Minibinder designs against pyocin activator protein PrtN

A phenylalanine in a helix near the N-terminus is the most distinctive residue of this site on PrtN, the pyocin activator protein from Pseudomonadota. The structures and binding outcomes described here were all computed, and none came from an assay.

Target sequence: MNTPFLLIAMYDARAVIPIEWVARDFFSHLTAEKLVRKISAGDIALPLVRIEDSARCAKGVALLDLAAYIDRRVEAARKECQQLTGQG

Starting 78-residue binder: NIDFFDEPGSDFRDLAKALVKLLKMMRKVVEGNVPFSEEDEREAQEVARKLKELLRSDPEDIERFKAFYDELAEEDDE

Predicted structure:
């Protein structure tokens, strides 16, 4: 249970992280625009938060949702590693 | 610059309680309930600053803090 602690420290306890920062820090091969498209298409299981109802509003990701996403990706990677090495 | 540094002996417990409160407030933001007030935002930034200091400390202190937090978080989840 330490991913939320790290993100709180990294982002100064912002409840919603700007999408540009999420792309820069966790999806460095994507622009923020491409990240939004992949989230909207369902390719990345990460809920998108709109600050306003306008289509041109700032977008972000809730810190807790980002933490849960990271934990799921780490868990999946550990399972893959165990299968490839046969160590469990 | 703030009093969180100046109260040894209770720092881990106070930080763990503040962190549990902060995570509950963040959960409410995710659920679309209420955004942070100015005061809540100041409290959240103080928690973040203390977490930065804790994460730079000895691994044993980090593990002790996590144990305190886990006990408090389990009580609040149920």
């Amino acid at each position: 249970m330490n991913t939320p602690f790290l993100l709180i420290a990294m982002y100064d306890a912002r409840a919603v992280i700007p999408i540009e920062w999420v792309a820069r820090d966790f999806f460095s091969h994507l622009t923020a625009e491409k990240l939004v498209r992949k989230i909207s298409a369902g390719d990345i299981a990460l809920p998108l938060v709109r600050i306003e109802d306008s289509a041109r509003c700032a977008k972000g990701v809730a810190l807790l949702d980002l933490a849960a996403y990271i934990d799921r990706r780490v868990e999946a990677a550990r399972k893959e590693c165990q299968q490839l090495t046969g160590q469990g | 610059n703030i009093d969180f540094f100046d109260e040894p002996g209770s720092d881990f417990r106070d930080l763990a309680k503040a962190l549990v409160k902060l995570l509950k407030m963040m959960r409410k933001v995710v659920e679309g309930n209420v955004p942070f007030s100015e005061e809540d935002e100041r409290e959240a930034q103080e928690v973040a600053r203390k977490l930065k200091e804790l994460l730079r400390s000895d691994p044993e202190d980090i593990e002790r803090f996590k144990a305190f937090y886990d006990e408090l978080a389990e009580e609040d989840d149920e």

At the start, binder Leu19, Phe65 and Tyr69 met that phenylalanine, target Phe5. Binder Met26 lay across target Ile8, Ala13, Ala15, Leu63 and Leu64, and binder Lys52 formed a salt bridge with target Asp12. Each design mutated the incumbent, the best binder up to that point, and was compared with it.

Design 1. As a variant of the incumbent, Leu23Val with Leu51Lys and Lys52Tyr was predicted to be a far weaker binder. No reliable pose emerged. In helix 2, Leu51 had rested on target Ile8 and Lys52 had paired with target Asp12, so adding charge at a nonpolar contact while removing it from a salt bridge plausibly hurt. Leu23, in helix 1, had only grazed the target.

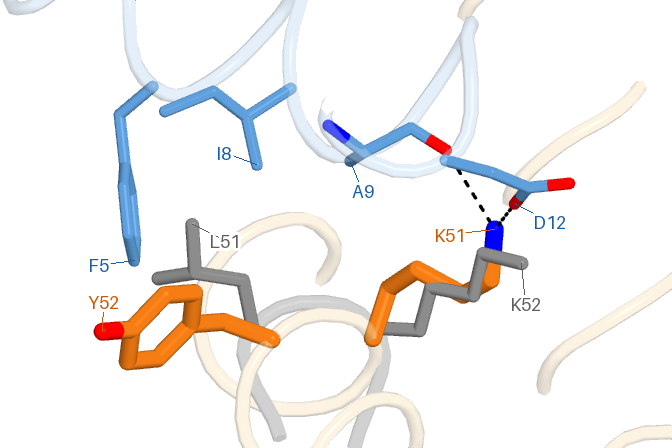
Leu51Lys and Lys52Tyr near target Phe5, Ile8, Ala9 and Asp12, with old side chains gray, new ones orange and target residues blue. The close-ups each come from a single predicted structure, whose polar contacts are dashed; some don't hold up in repeat predictions, and the text doesn't count them.

Design 2. Under Leu51Ile and Lys66Tyr, predicted affinity held about steady. Residue 51 traded target Ile8 for Phe5, and Tyr66 in helix 3 reached target Met1, Asn2 and Phe5, where lysine had made no lasting contact. Binder Gln45 gained a hydrogen bond to the target Asp12 backbone, but Met26 lost target Ile8. Gains and losses may have cancelled, and the incumbent stayed.

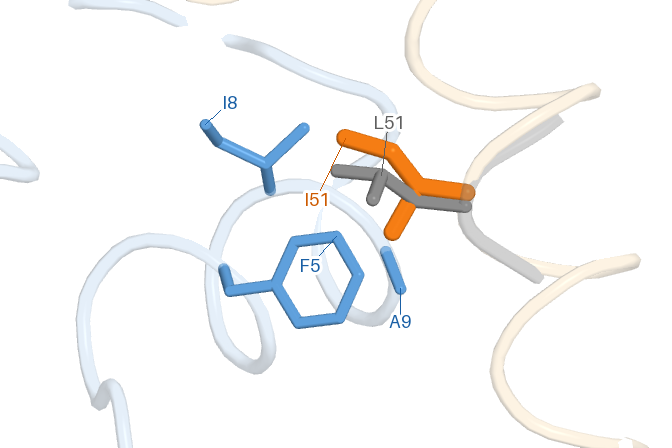
Leu51Ile beside target Phe5, Ile8 and Ala9.

Design 3. Once Phe36Tyr and Ala48Tyr were made, the modelled interaction was severely undermined. The complex could not be placed with confidence. Phe36, in a loop, had touched target Ala15, while Ala48 in helix 2 had sat against target Ile8 and Asp12. A ring replacing that methyl group may have crowded the interface.

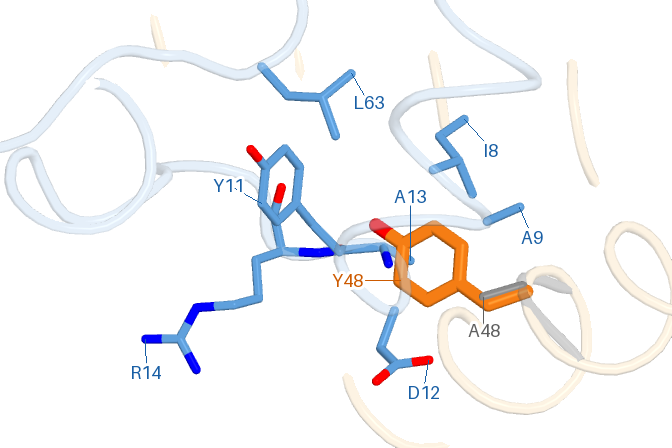
Ala48Tyr, laid onto the earlier pose, near target Ile8, Asp12 and Ala13.

Design 4. Adding Leu19Glu, Ala44Pro and Ala48Lys was expected to make binding much weaker. No dependable pose remained. Glutamate brought charge to helix 1 where leucine had covered target Phe5, proline could distort helix 2 near target Ala13, and lysine needed more room than Ala48. Any of these could have been responsible.

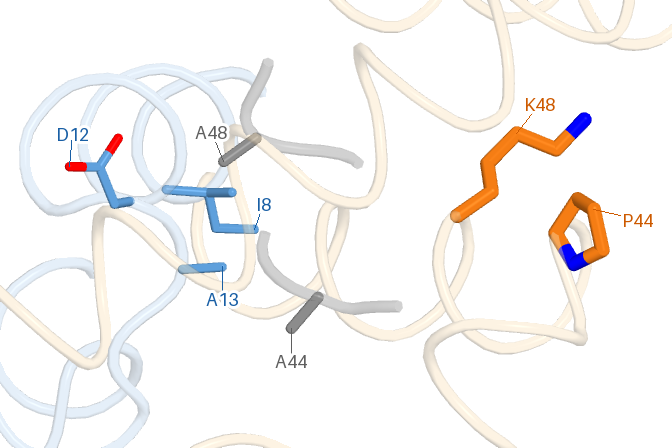
Ala48Lys and Ala44Pro, laid onto the earlier pose, near target Ile8, Asp12 and Ala13.

Design 5. Phe36Tyr, Gln45Lys and Asp58Ser pushed predicted binding upward. Residue 36 exchanged its contact with target Ala15 for a hydrogen bond to the target Ala13 backbone, and binder Leu22 also reached Ala13. Lys45, like glutamine, only brushed target Asp12 and Ala13, and loop residue 58 stayed out of contact. The hydrogen bond was a plausible contributor, though not isolated, and the tolerance of Tyr36 pointed to Ala48Tyr as the trouble in design 3. This became the incumbent.

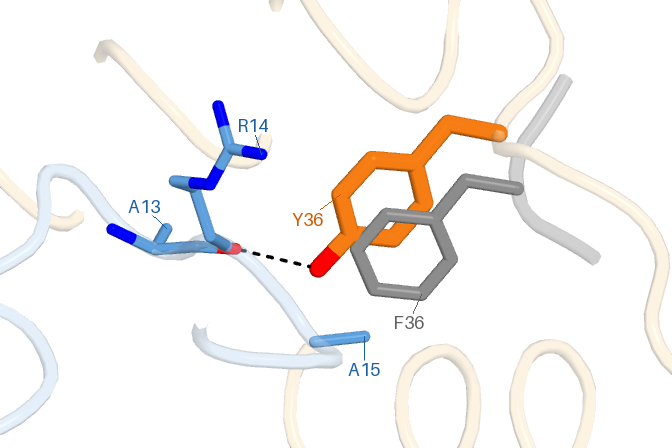
Phe36Tyr beside target Ala13, Arg14 and Ala15.

Design 6. The variant carrying Met26Trp, Arg27Phe and Tyr69Phe was a far weaker binder in the prediction. It had no credible pose. Flexible Met26 in helix 1 had fitted among target Ile8, Ala15, Leu63 and their neighbours, which a rigid indole might do less well. Arg27 had skimmed target Leu64 and Tyr69 had met target Phe5, but their effects could not be separated.

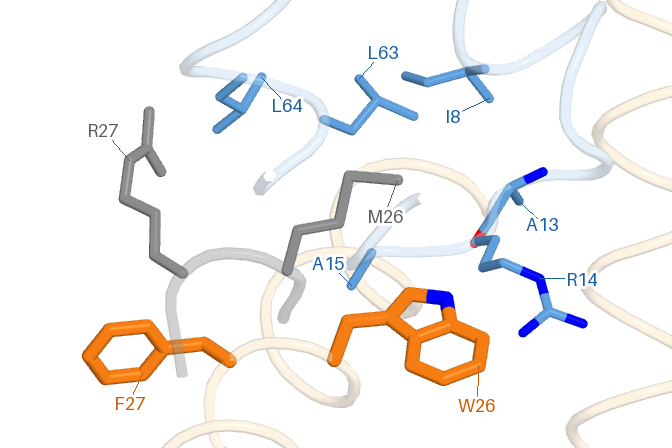
Met26Trp and Arg27Phe near target Ile8, Ala15, Leu63 and Leu64.

Design 7. Under Met26Trp and Leu55Asp, computed affinity fell steeply. The binder again found no convincing placement. Besides the added bulk at 26, aspartate put a carboxylate where Leu55 in helix 2 had lain against target Leu6, probably a costly place to bury charge.

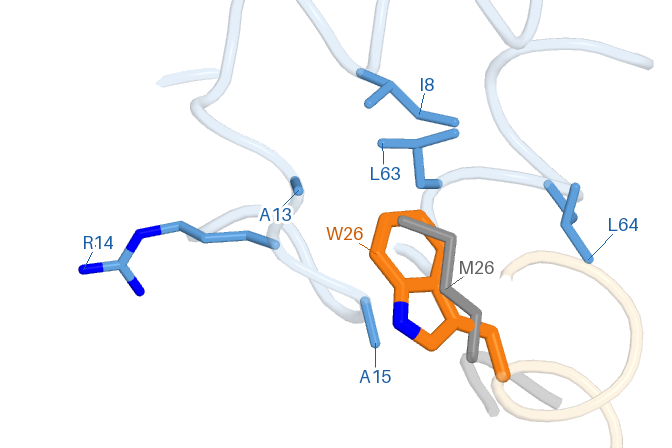
Met26Trp among target Ile8, Ala13, Ala15, Leu63 and Leu64.

Design 8. Once Tyr36His and Ala48Lys were made, the predicted interaction was badly undermined. No pose could be trusted. Shorter histidine might not reach the target Ala13 backbone as tyrosine had. Lysine at 48 could in principle pair with target Asp12, but both designs carrying it fared poorly, suggesting too little room beside target Ile8.

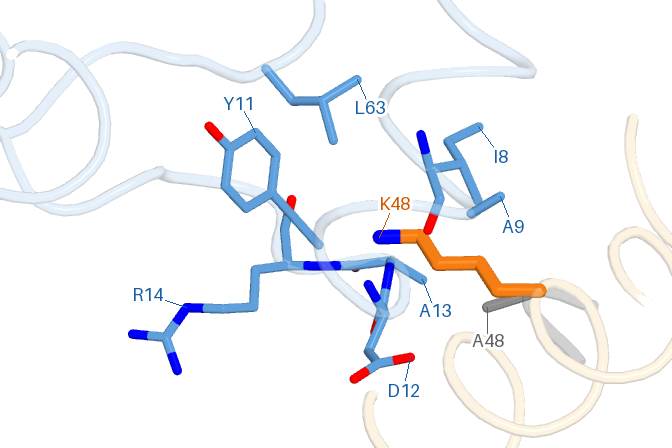
Ala48Lys, laid onto the earlier pose, near target Ile8, Asp12 and Ala13.

Design 9. Adding Arg27Lys and Val30Leu to helix 1 was predicted to make binding weaker. Residue 27 still grazed target Leu64, residue 30 still met Ala62 on a target strand, and Tyr36 added a contact with target Ala15. These contacts did not explain the decline.

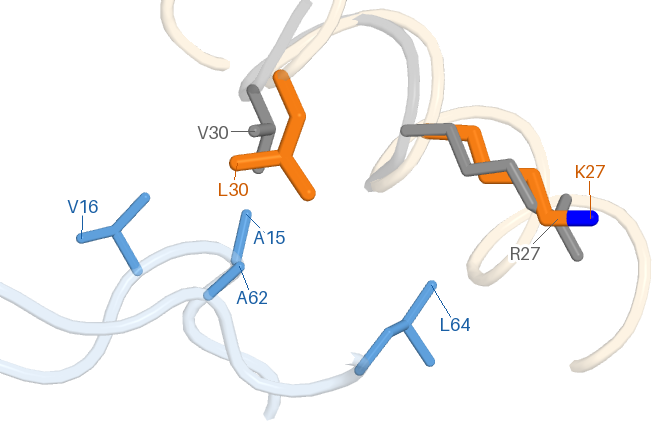
Val30Leu and Arg27Lys near target Ala15, Val16, Ala62 and Leu64.

Design 10. Leu19Ile and Ala44Leu pushed modelled binding downward. Ile19 kept target Phe5, and Leu44 made no more than alanine's glancing contact with target Ala13. Binder Lys66 gained packing and a hydrogen bond with target Asn2, while Met26 lost target Ile8. That loss also occurred harmlessly in design 2, so the cause remained unclear.

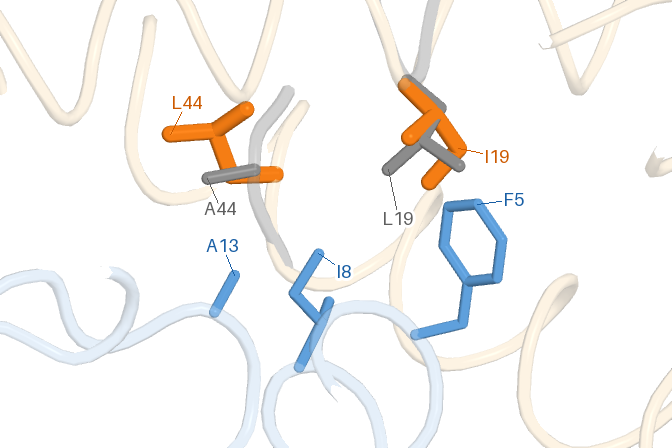
Leu19Ile and Ala44Leu near target Phe5, Ile8 and Ala13.

Design 11. As a variant of the incumbent, Met26Trp with Val29Trp and Phe65Trp was a weaker predicted binder. Trp26 gained target Arg14 but lost Leu64, Trp29 extended from target Ala15 to Val16, and Trp65 stayed on target Phe5. Binder Leu23 and Lys45 engaged target Leu64 and Asp12 respectively. However, Leu22 left target Ile8 and Ala13, and Tyr36 lost its hydrogen bond. Tryptophan at 26 could thus be accommodated, but the large rings together appeared to displace existing contacts.

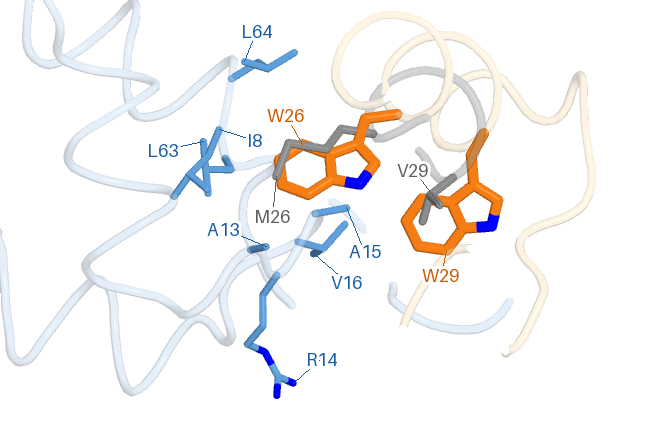
Met26Trp and Val29Trp near target Ile8, Arg14, Ala15, Val16 and Leu63.

Design 12. Under Val29Glu, Leu51Arg and Lys52Asp, expected affinity dropped sharply. No reliable complex was obtained. Charges replaced the nonpolar groups that had met target Ala15 and Ile8, and Asp52 would probably repel target Asp12, the former partner of lysine.

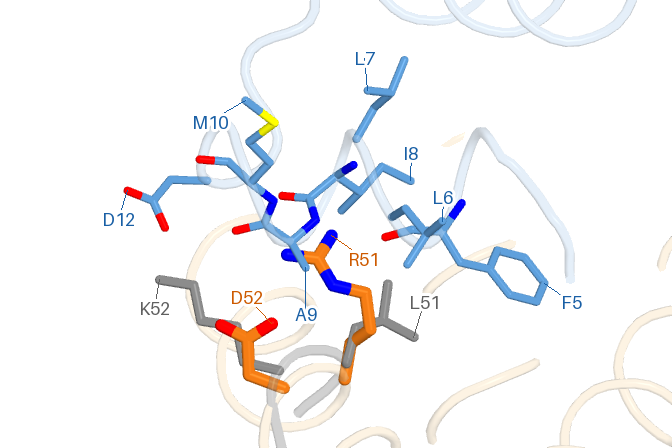
Leu51Arg and Lys52Asp, laid onto the earlier pose, near target Phe5, Ile8, Ala9 and Asp12.

Design 13. Once Leu23Phe and Lys52Arg were made, the modelled interaction was strengthened. Where leucine had only skimmed target Ile8 and Leu64, Phe23 settled against both, along with target Pro4 and Phe5. Arg52 kept the salt bridge and the contact with target Ala9, and added a hydrogen bond to the Ala9 backbone, as suits a guanidinium group with several donors. Binder Lys45 and Lys66 also closed on target Asp12 and Asn2 respectively. Either mutation could have helped, and both were carried forward in the new incumbent.

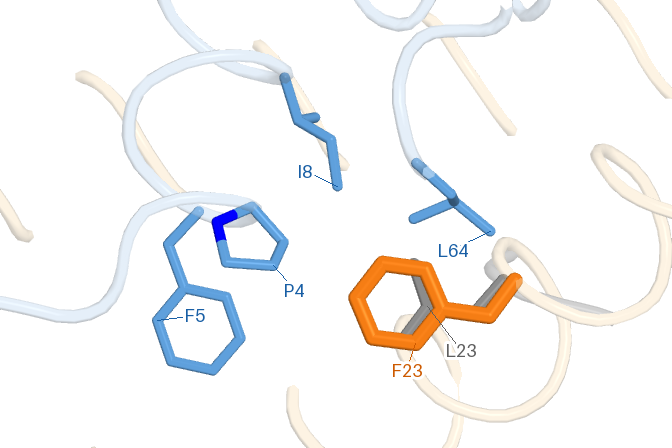
Leu23Phe among target Pro4, Phe5, Ile8 and Leu64.

Design 14. Adding Leu19Pro and Phe23Leu was expected to make binding far weaker. Residue 19 lost target Phe5, and residue 23 went back to light contact. Binder Met26 lost target Leu64, and Lys66 lost target Asn2. Proline lacks the amide hydrogen a helix needs, so distortion of helix 1 may have compounded the loss of the ring.

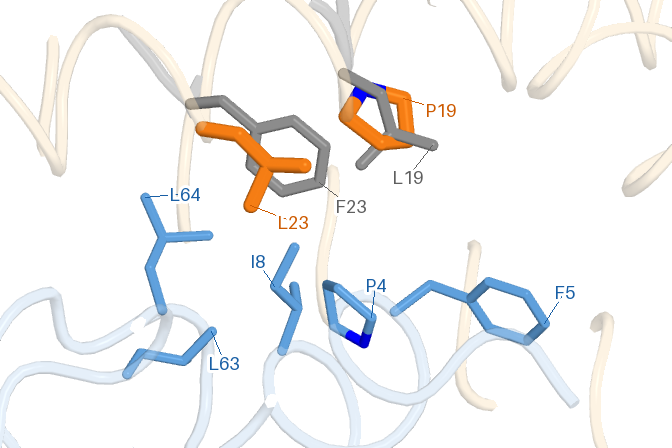
Phe23Leu and Leu19Pro near target Pro4, Phe5, Ile8 and Leu64.

Design 15. Leu19Pro, Val29Ala and Ala44Pro pushed predicted binding steeply downward. Pro19 kept target Phe5 this time, Pro44 only brushed target Asp12 and Ala13, and Ala29 barely reached target Ala15, which Tyr36 now contacted. Binder Lys45 and Lys66 lost their packing on target Asp12 and Asn2. Prolines in two helices probably strained the fold.

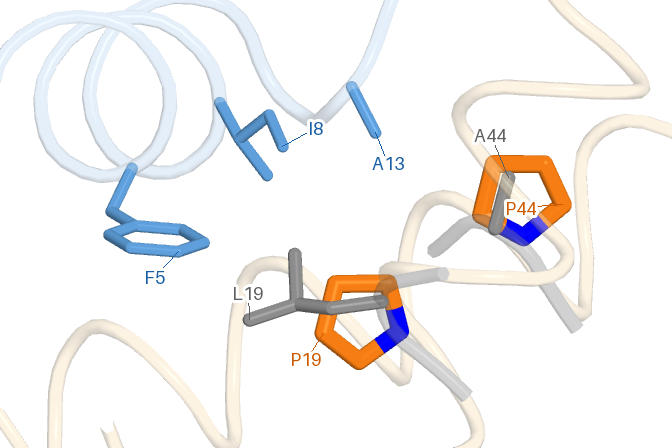
Leu19Pro and Ala44Pro near target Phe5, Ile8 and Ala13.

Design 16. The variant with Ala44Ser and Ala48Ile was computed to be a weaker binder than the incumbent. Ser44 remained marginal at target Ala13. Residue 48 kept target Asp12 but swapped Ile8 for Ala13, and Lys45 no longer lay against Asp12. This again suggested limited space at 48, although serine's lower helix propensity could also have mattered.

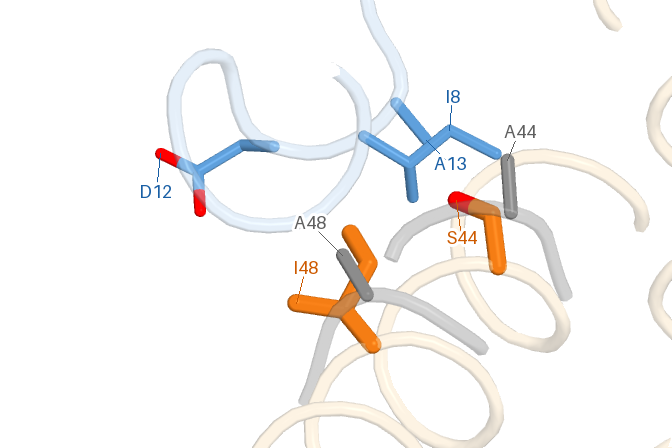
Ala48Ile and Ala44Ser near target Ile8, Asp12 and Ala13.

Design 17. Under Phe23Tyr and Tyr69Phe, predicted affinity went up. Tyr23 kept target Leu64 but gave up Pro4, Phe5 and Ile8, and Met26 lost target Ala13. Phe69 stayed on target Phe5. Removing a hydroxyl beside that ring might have been favorable, but the contacts did not account for the gain. This became the incumbent.

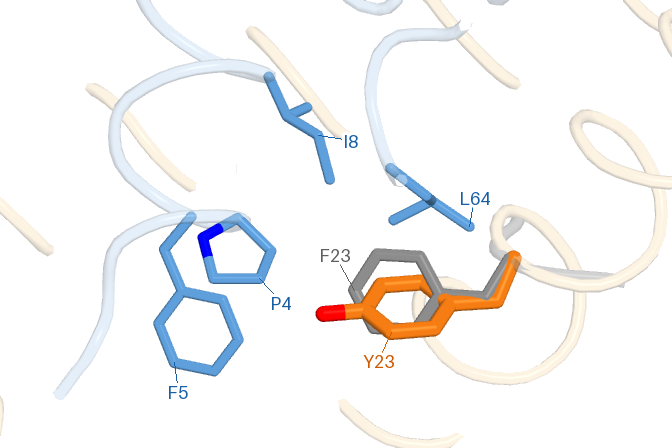
Phe23Tyr near target Pro4, Phe5, Ile8 and Leu64.

Design 17 was the best overall, with a confidently modelled interface and far better predicted binding than the start. It carried Leu23Tyr, Phe36Tyr, Gln45Lys, Lys52Arg, Asp58Ser and Tyr69Phe.

Final sequence: NIDFFDEPGSDFRDLAKALVKLYKMMRKVVEGNVPYSEEDEREAKEVARKLRELLRSSPEDIERFKAFFDELAEEDDE

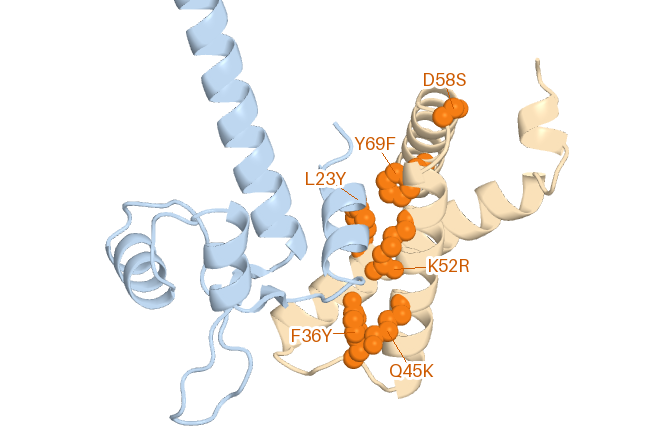
The final complex, with the target pale blue, the binder pale orange and side chains that differ from the start as orange spheres.

The predictions favored a mostly nonpolar face with positive charge beside it. Binder Leu19, Leu51, Leu55, Phe65 and Phe69 surrounded target Phe5, while Leu22, Met26, Ala48 and Leu51 covered target Ile8. Flexible Met26 also spanned target Ala15, Leu63 and Leu64, with an aromatic residue at 23 meeting Leu64 and valines at 29 and 30 meeting target Ala15 and Ala62. Binder Lys45 and Arg52 formed salt bridges with target Asp12, and Arg52 and Tyr36 hydrogen-bonded to the target backbone at Ala9 and Ala13 respectively.

The predictions disfavored designs with charge at binder positions 19, 29, 51 or 55, loss of the positive charge at 52, anything tried that was larger than alanine at 48, tryptophan at 26, or proline in the helices. Because mutations always came in groups, these preferences remained inferences from combinations.